Q: The target is the TfoX N-terminal domain-containing protein from Anatilimnocola.

Target sequence: MVHNKLLRSFFVVQGSFRMPVSLTFRQWVRDQLQPSVRGLRDRSMFGGVGIYAGDWFFALLAEDRLYLKVDDSNRADFVAAGMGPFHPFGDDRLVMQYYEVPLEVIEKQALLAAWAAKAIAVAMAAKKPKKSVISKPAKSQNKIQKKTTRKTPSR

Starting minibinder: QEEEEEEENMTMAEFLEELEFLTDGNPSKYGIVLELLKELYKKDPGNIRLRSRIRMARRIIKAAQ

The two are predicted to dock like this:
Amino acid sequence: MVHNKLLRSFFVVQGSFRMPVSLTFRQWVRDQLQPSVRGLRDRSMFGGVGIYAGDWFFALLAEDRLYLKVDDSNRADFVAAGMGPFHPFGDDRLVMQYYEVPLEVIEKQALLAAWAAKAIAVAMAAKKPKKSVISKPAKSQNKIQKKTTRKTPSR
Amino acid sequence: QEEEEEEENMTMAEFLEELEFLTDGNPSKYGIVLELLKELYKKDPGNIRLRSRIRMARRIIKAAQ
């Protein structure tokens, strides 16, 4: 079952003060990952839970579902399982490349470890140094970001 | 055991970290997050957690100018 993008994963959910992620689910996922993920830690964020391997953010929990970071190298496993990406606001303007993990995978530590290892590798590859040594040595200043964020507070 | 987070008394640093997460570290997407928060607030006016996040997002976007 795909939880659709209407879900307010947390911001306006009535149980928001009780977060869609139950304590039992959060602890279970942590227990399932702990044996295979070095530096495992989690933290509450944005109505869900973020999960790290050391400094690498590779997974999240929302609505008692686990999502792992995805790129082209591992997406097929999720698609074959009928799983889709996370929409943090339930809106197509912001879709994250984190796909839901089937419960049958979470249940089996070795299988989950394999899927998590790929997700951690995806996270690490995405944060590789920009090869500042090779290309764009001078022209890649941060002008790309500064130009669009200059706005007055607009509540 | 989340009662300590009953109202999500989120600090600016914590919000910035989540904002960077949501946008994959791309500040040009901060405005999209702000717009989405404002739309949620319209549907739930008086939600102090949404209002707080909107204020923090504005300050972060302004500081990045």

All structures and binding effects here are computed predictions, not measurements.

What does L50F+Q65E do, in the binder's helix 3 and tail?

A: It ranks lower than the starting design, which remains the parent. Neither original residue has a stable contact. F50 reaches target F17 and the binder shifts, while E65 stays free, so the contacts don't explain the drop.

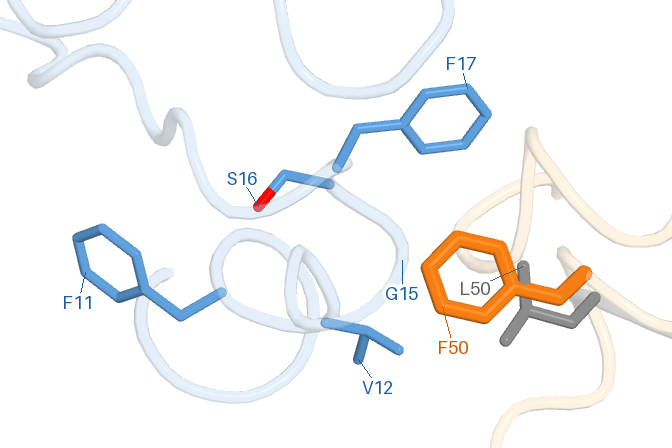
L50F near target F11, S16 and F17, with the old side chain gray, the new one orange and target residues blue. Each close-up shows one of several predicted models, with close polar atoms joined by dashes; the discussion ignores those that don't recur across predictions.

Q: And E14Q+F21L, both in helix 1?

A: The pair is predicted to improve binding and becomes the parent. F21 lies against target M45, F57, L60 and M96; the smaller L21 meets M45, F46 and F57. Position 14 has no lasting contact either way, so leucine may fit this hydrophobic patch better, though its effect isn't isolated.

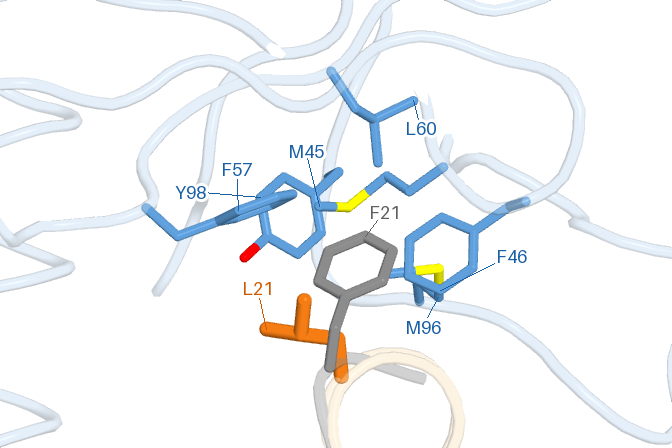
F21L among target M45, F46, F57, L60 and M96.

Q: What about L50H+R53E in helix 3?

A: It ranks far lower and is dropped. H50 gives up leucine's contacts with target S16 and F17, and position 53 moves from target F17 to F46. Histidine and a carboxylate may be poor partners for these aromatic rings.

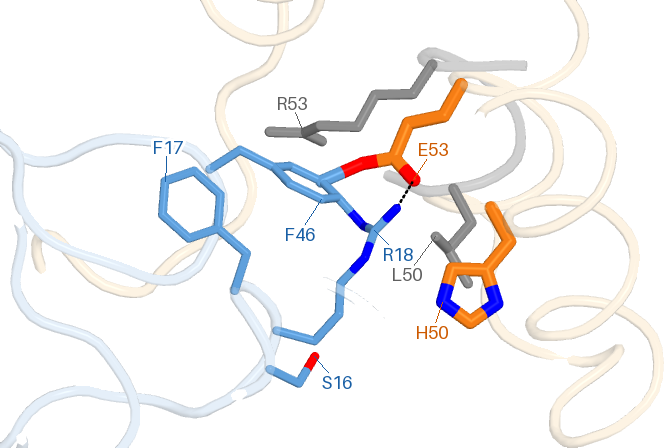
L50H+R53E near target S16, F17, R18 and F46.

Q: How does D24V+D44Q fare, in the binder's loops?

A: It is predicted to impair binding severely, so the parent stays. D24 only grazes target K69, and D44 target Q14 and G15. The variant has no reliable placement, and such faint contacts leave the cause unclear.

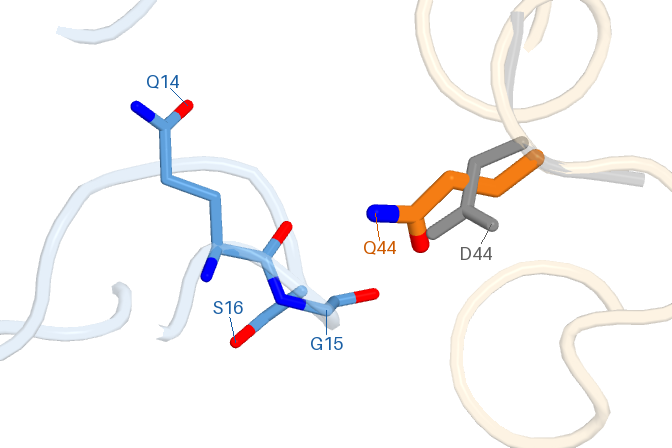
D44Q near target Q14, G15 and S16, with the variant laid onto the parent's pose.

Q: What happens with E18L+R53H, in helices 1 and 3?

A: This is superior by the score, and both mutations carry forward. L18 keeps glutamate's contact with target F46, plausibly suiting the ring better without a charge. H53 lets go of target F17. As the binder shifts, its M10 gains target F46 and its L21 gains target M96 but loses M45.

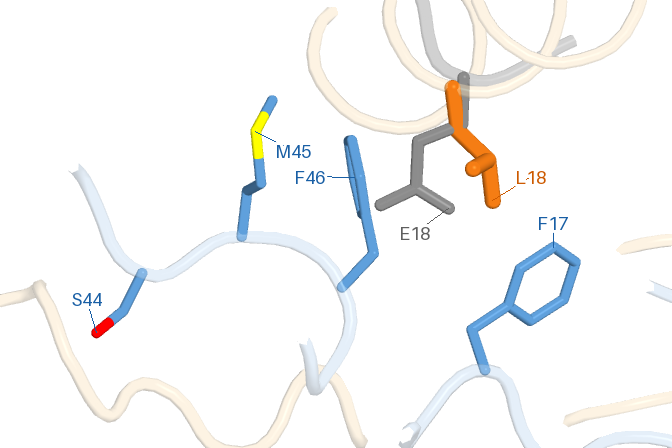
E18L beside target F17, M45 and F46.

Q: And L22M+H53M, in the same two helices?

A: It is predicted to boost binding, making it the new parent. L22 touches only target P88, whereas M22 also reaches F10 and F89. M53 gains target F11 and F46, where histidine had no steady partner. Flexible, nonpolar methionines probably fit well between these rings. Binder R49 also gains target F46, although the salt bridge from binder D24 to target K69 goes.

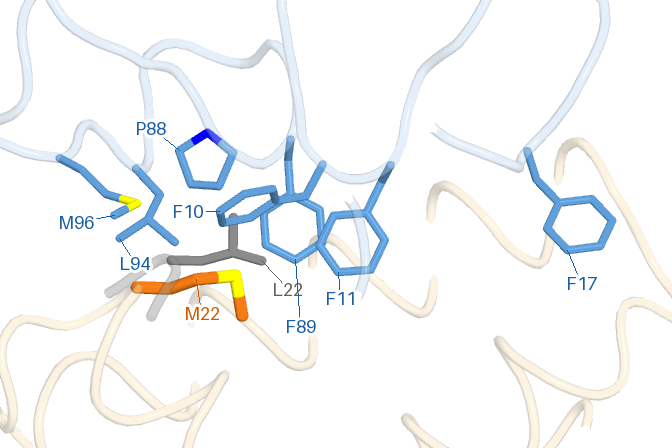
L22M among target F10, F11, P88 and F89.

Q: What does E6R+L21F do, in the opening loop and helix 1?

A: It ranks lower and isn't kept. Position 6 stays free. F21 trades target M45 for L60 and Y98, while binder R49 and M53 both lose target F46. The larger ring may push the binder out of position.

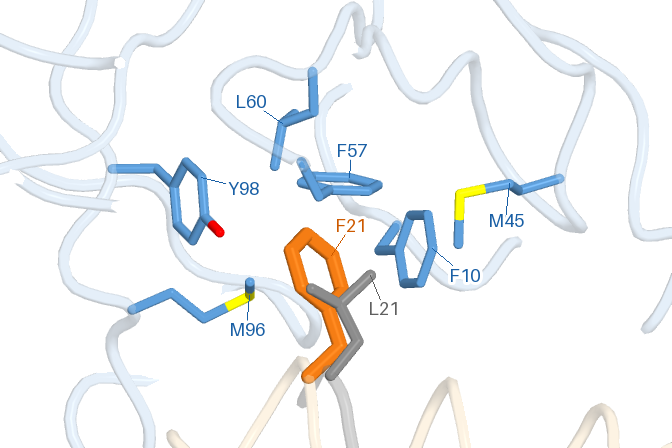
L21F among target M45, F57, L60, M96 and Y98.

Q: How about K29Y+L36F in helix 2?

A: It is far inferior by the score, so the parent holds. Y29 rests on target L94, which lysine only brushes, and F36 swaps target D91 for F11. But binder M22 and L37 lose target F89, suggesting that the added bulk disturbs neighbouring packing.

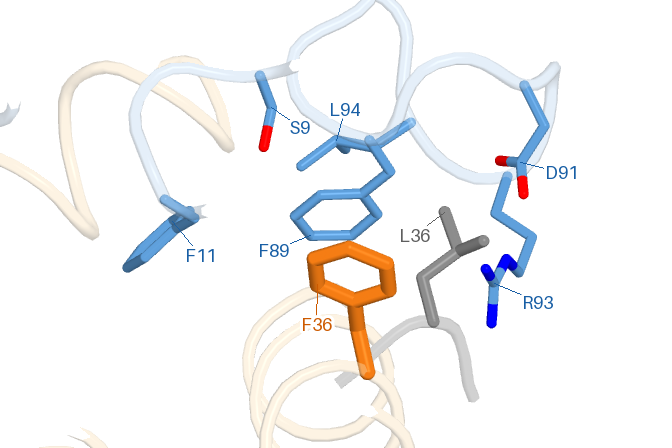
L36F near target F11, F89, D91 and R93.

Q: And I32R+L50Y, in helices 2 and 3?

A: Predicted binding is greatly diminished, and both are discarded. In the parent, I32 lies along target R93 and L50 just skims target F11. Charge repulsion or crowding could contribute, but the variant has no dependable pose in which to check.

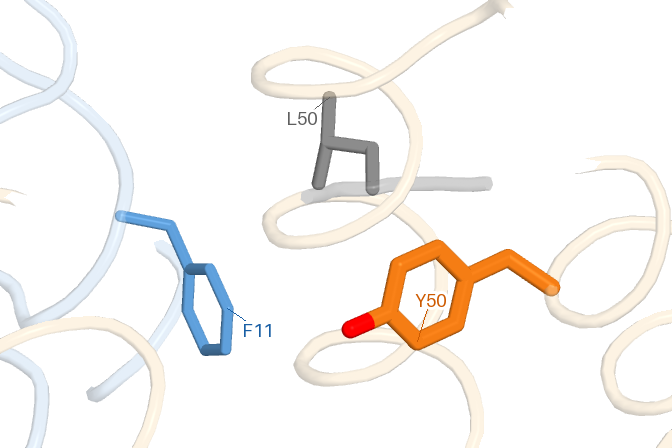
L50Y near target F11, with the variant laid onto the parent's pose.

Q: What comes of L37A+L40F in helix 2?

A: It ranks much lower, leaving the parent in place. Both leucines touch target F11 and F89; their replacements keep only F89, which binder M22 loses. Shrinking one side chain and enlarging its neighbour apparently spoils the fit.

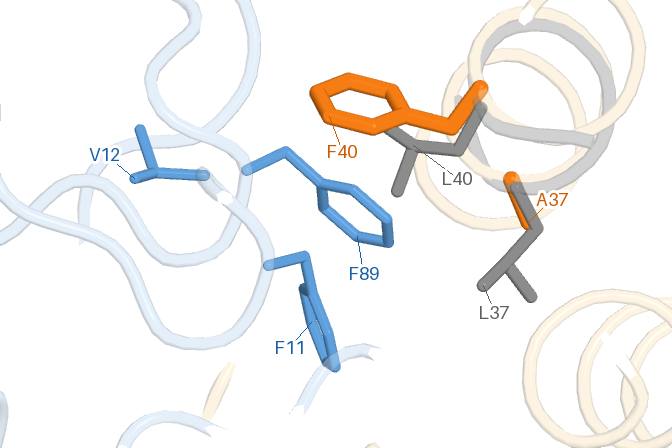
L37A+L40F beside target F11, V12 and F89.

Q: What about L21F+R49M, in helices 1 and 3?

A: The pair is predicted to impair binding and is set aside. F21 adds target L60 to leucine's contacts, but M49 moves from target F46 to F17, and binder M53 also loses F46. The gains evidently don't compensate.

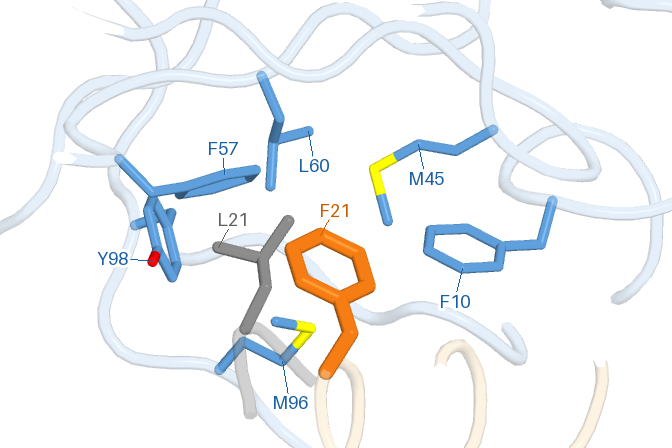
L21F near target M45, F57, L60 and M96.

Q: And E3R+E8K, in the opening loop?

A: The ranking is essentially unchanged, as is the parent. Neither position holds onto the target before or after, which may be why reversing their charges matters little.

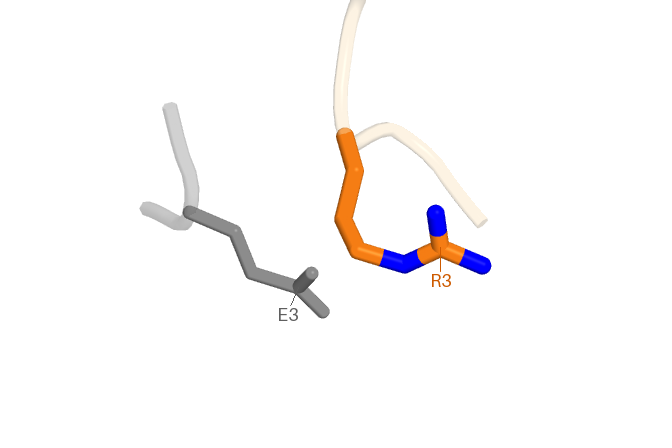
E3R, with the old binder laid onto the new pose and no target residue close enough to draw.

Q: How does E17I+E39D do, in helices 1 and 2?

A: It is inferior by the score and isn't adopted. Isoleucine cannot keep E17's salt bridge to target R43. The shorter D39 still pairs with target R93 and avoids the like charge of D91, but binder L37, L40 and M53 all lose target F11. Either loss could matter.

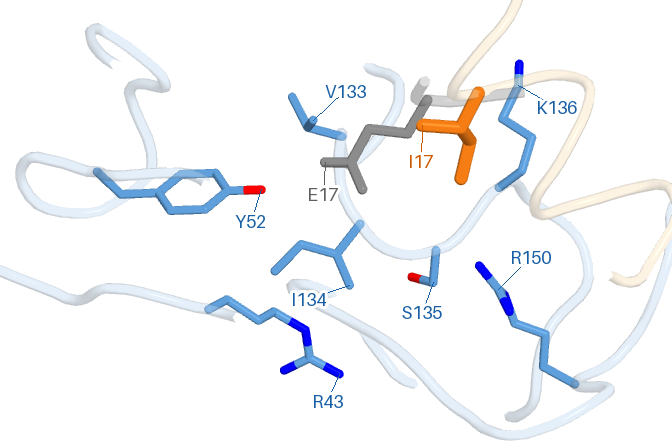
E17I near target R43 and Y52.

Q: What does E6W+N47W do, in the binder's loops?

A: Predicted binding stays about level, so the parent is retained. From previously free positions, W6 reaches target M45 and F46, and W47 target F11 and Q14. Binder R49 loses target F46. More contact need not mean a higher rank.

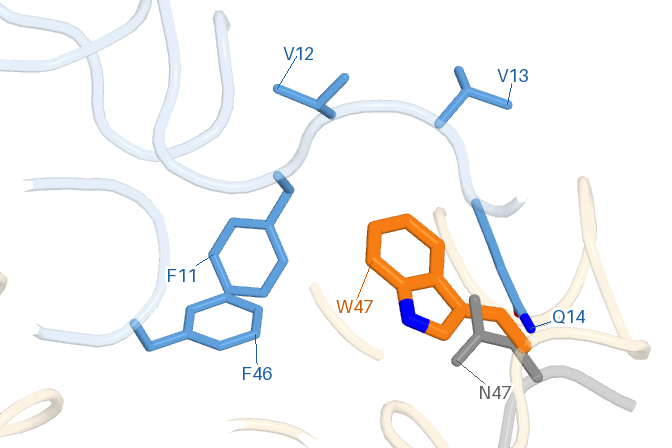
N47W near target F11, Q14 and F46, with the old binder laid onto the new pose.

Q: And L18P+L40M, in helices 1 and 2?

A: This is predicted to diminish binding and is left behind. P18 keeps target F46 but loses F10, and M40 exchanges target F11 for F17. Proline also lacks the backbone hydrogen that a helix uses, so it may distort helix 1.

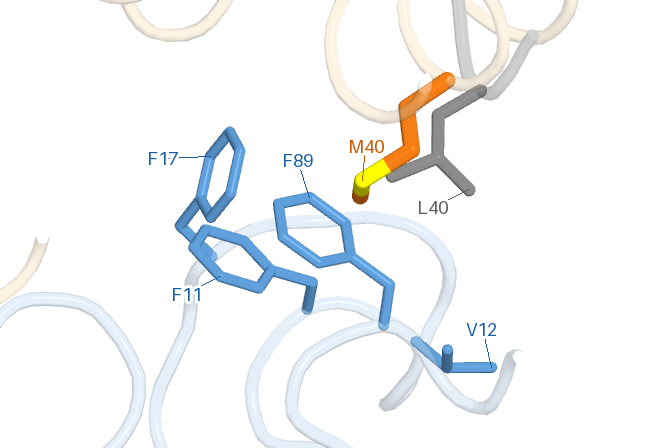
L40M among target F11, F17 and F89.

Q: What about V33P+R49Q, in helices 2 and 3?

A: It ranks far below the parent, which stays. P33 keeps target F89 and adds L94, while Q49 leaves target F46 for F17. A proline-strained helix could be responsible, but the trial doesn't separate the mutations.

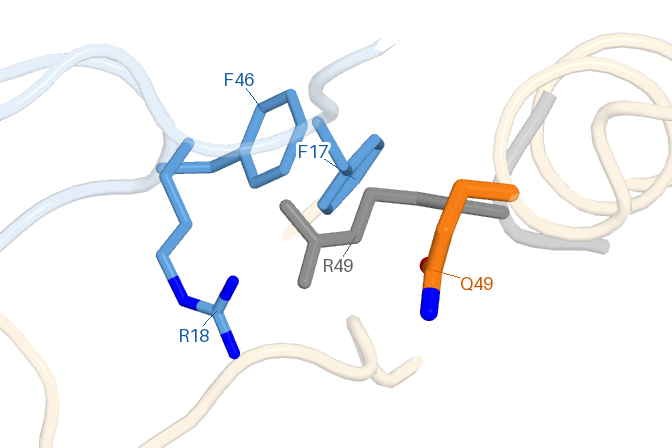
R49Q near target F17, R18 and F46.

Q: How does I32R+R49K fare, in those same helices?

A: It ranks lower and isn't carried forward. R32 still lies along target R93 and adds a hydrogen bond to its backbone, but K49 loses target F46. Lysine keeps the charge yet lacks arginine's flat end group, which may suit the ring.

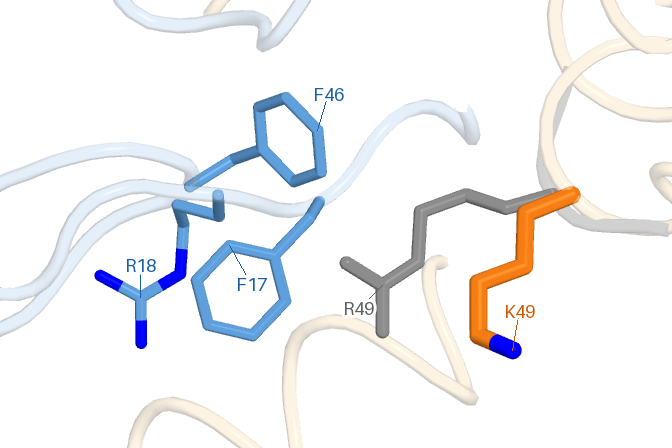
R49K near target F17, R18 and F46.

Q: And L21F+M53R, in helices 1 and 3?

A: It is predicted to impair binding, so the parent stands. F21 again adds target L60, but R53 abandons target F11 and F46 for F17. Binder L37 and L40 lose target F11 too, and binder R49 loses target F46, suggesting a poorer fit around both rings.

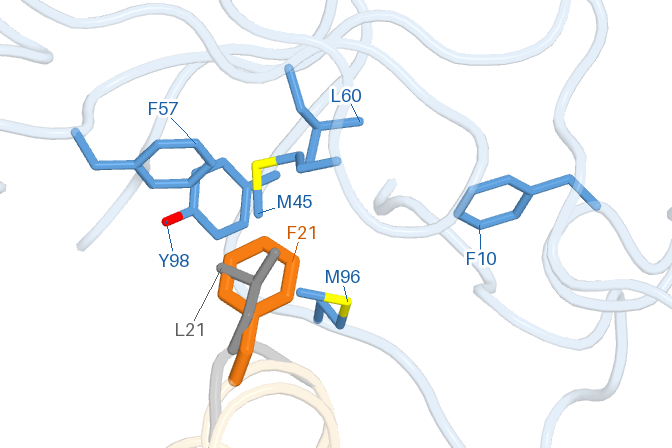
L21F beside target M45, F57, L60 and M96.

Q: Which design is best overall?

A: The one carrying E14Q+E18L+F21L+L22M+R53M. It ranks far above the start, and its interface is predicted with confidence.

Final sequence: QEEEEEEENMTMAQFLELLELMTDGNPSKYGIVLELLKELYKKDPGNIRLRSMIRMARRIIKAAQ

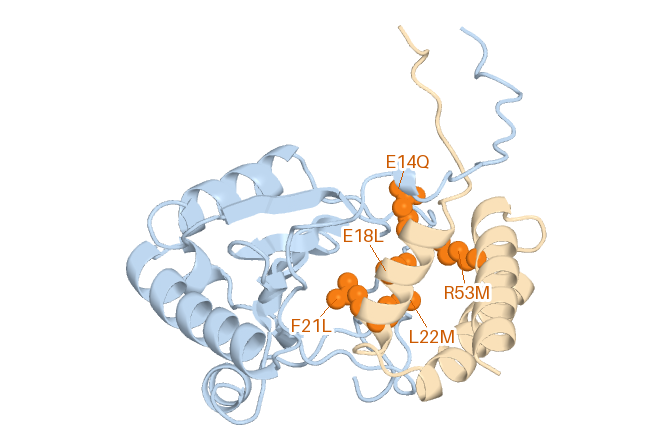
The final complex, with the target pale blue, the binder pale orange and side chains that differ from the start as orange spheres.

Q: What does this target want from a binder?

A: The predictions favor medium-sized, nonpolar side chains against its phenylalanine-rich loops and nearby strands. In binder helix 1, L18 covers target F10 and F46, L21 covers M45, F57 and M96, and M22 covers F10, P88 and F89. In helix 2, binder V33, L36, L37 and L40 gather around target F89, the last two also holding F11. In helix 3, binder M53 spans target F11 and F46, with binder R49 also on F46. Acidic binder residues 17 and 39 pair with target R43 and R93.

The predictions disfavor variants with aromatic residues at binder positions 21, 36, 40 or 50, prolines in the helices, arginine at 32, a charge at 53, or replacements for R49. Charge reversals at 3 and 8 make little difference. Because every trial pairs two mutations, each single-position preference remains an inference.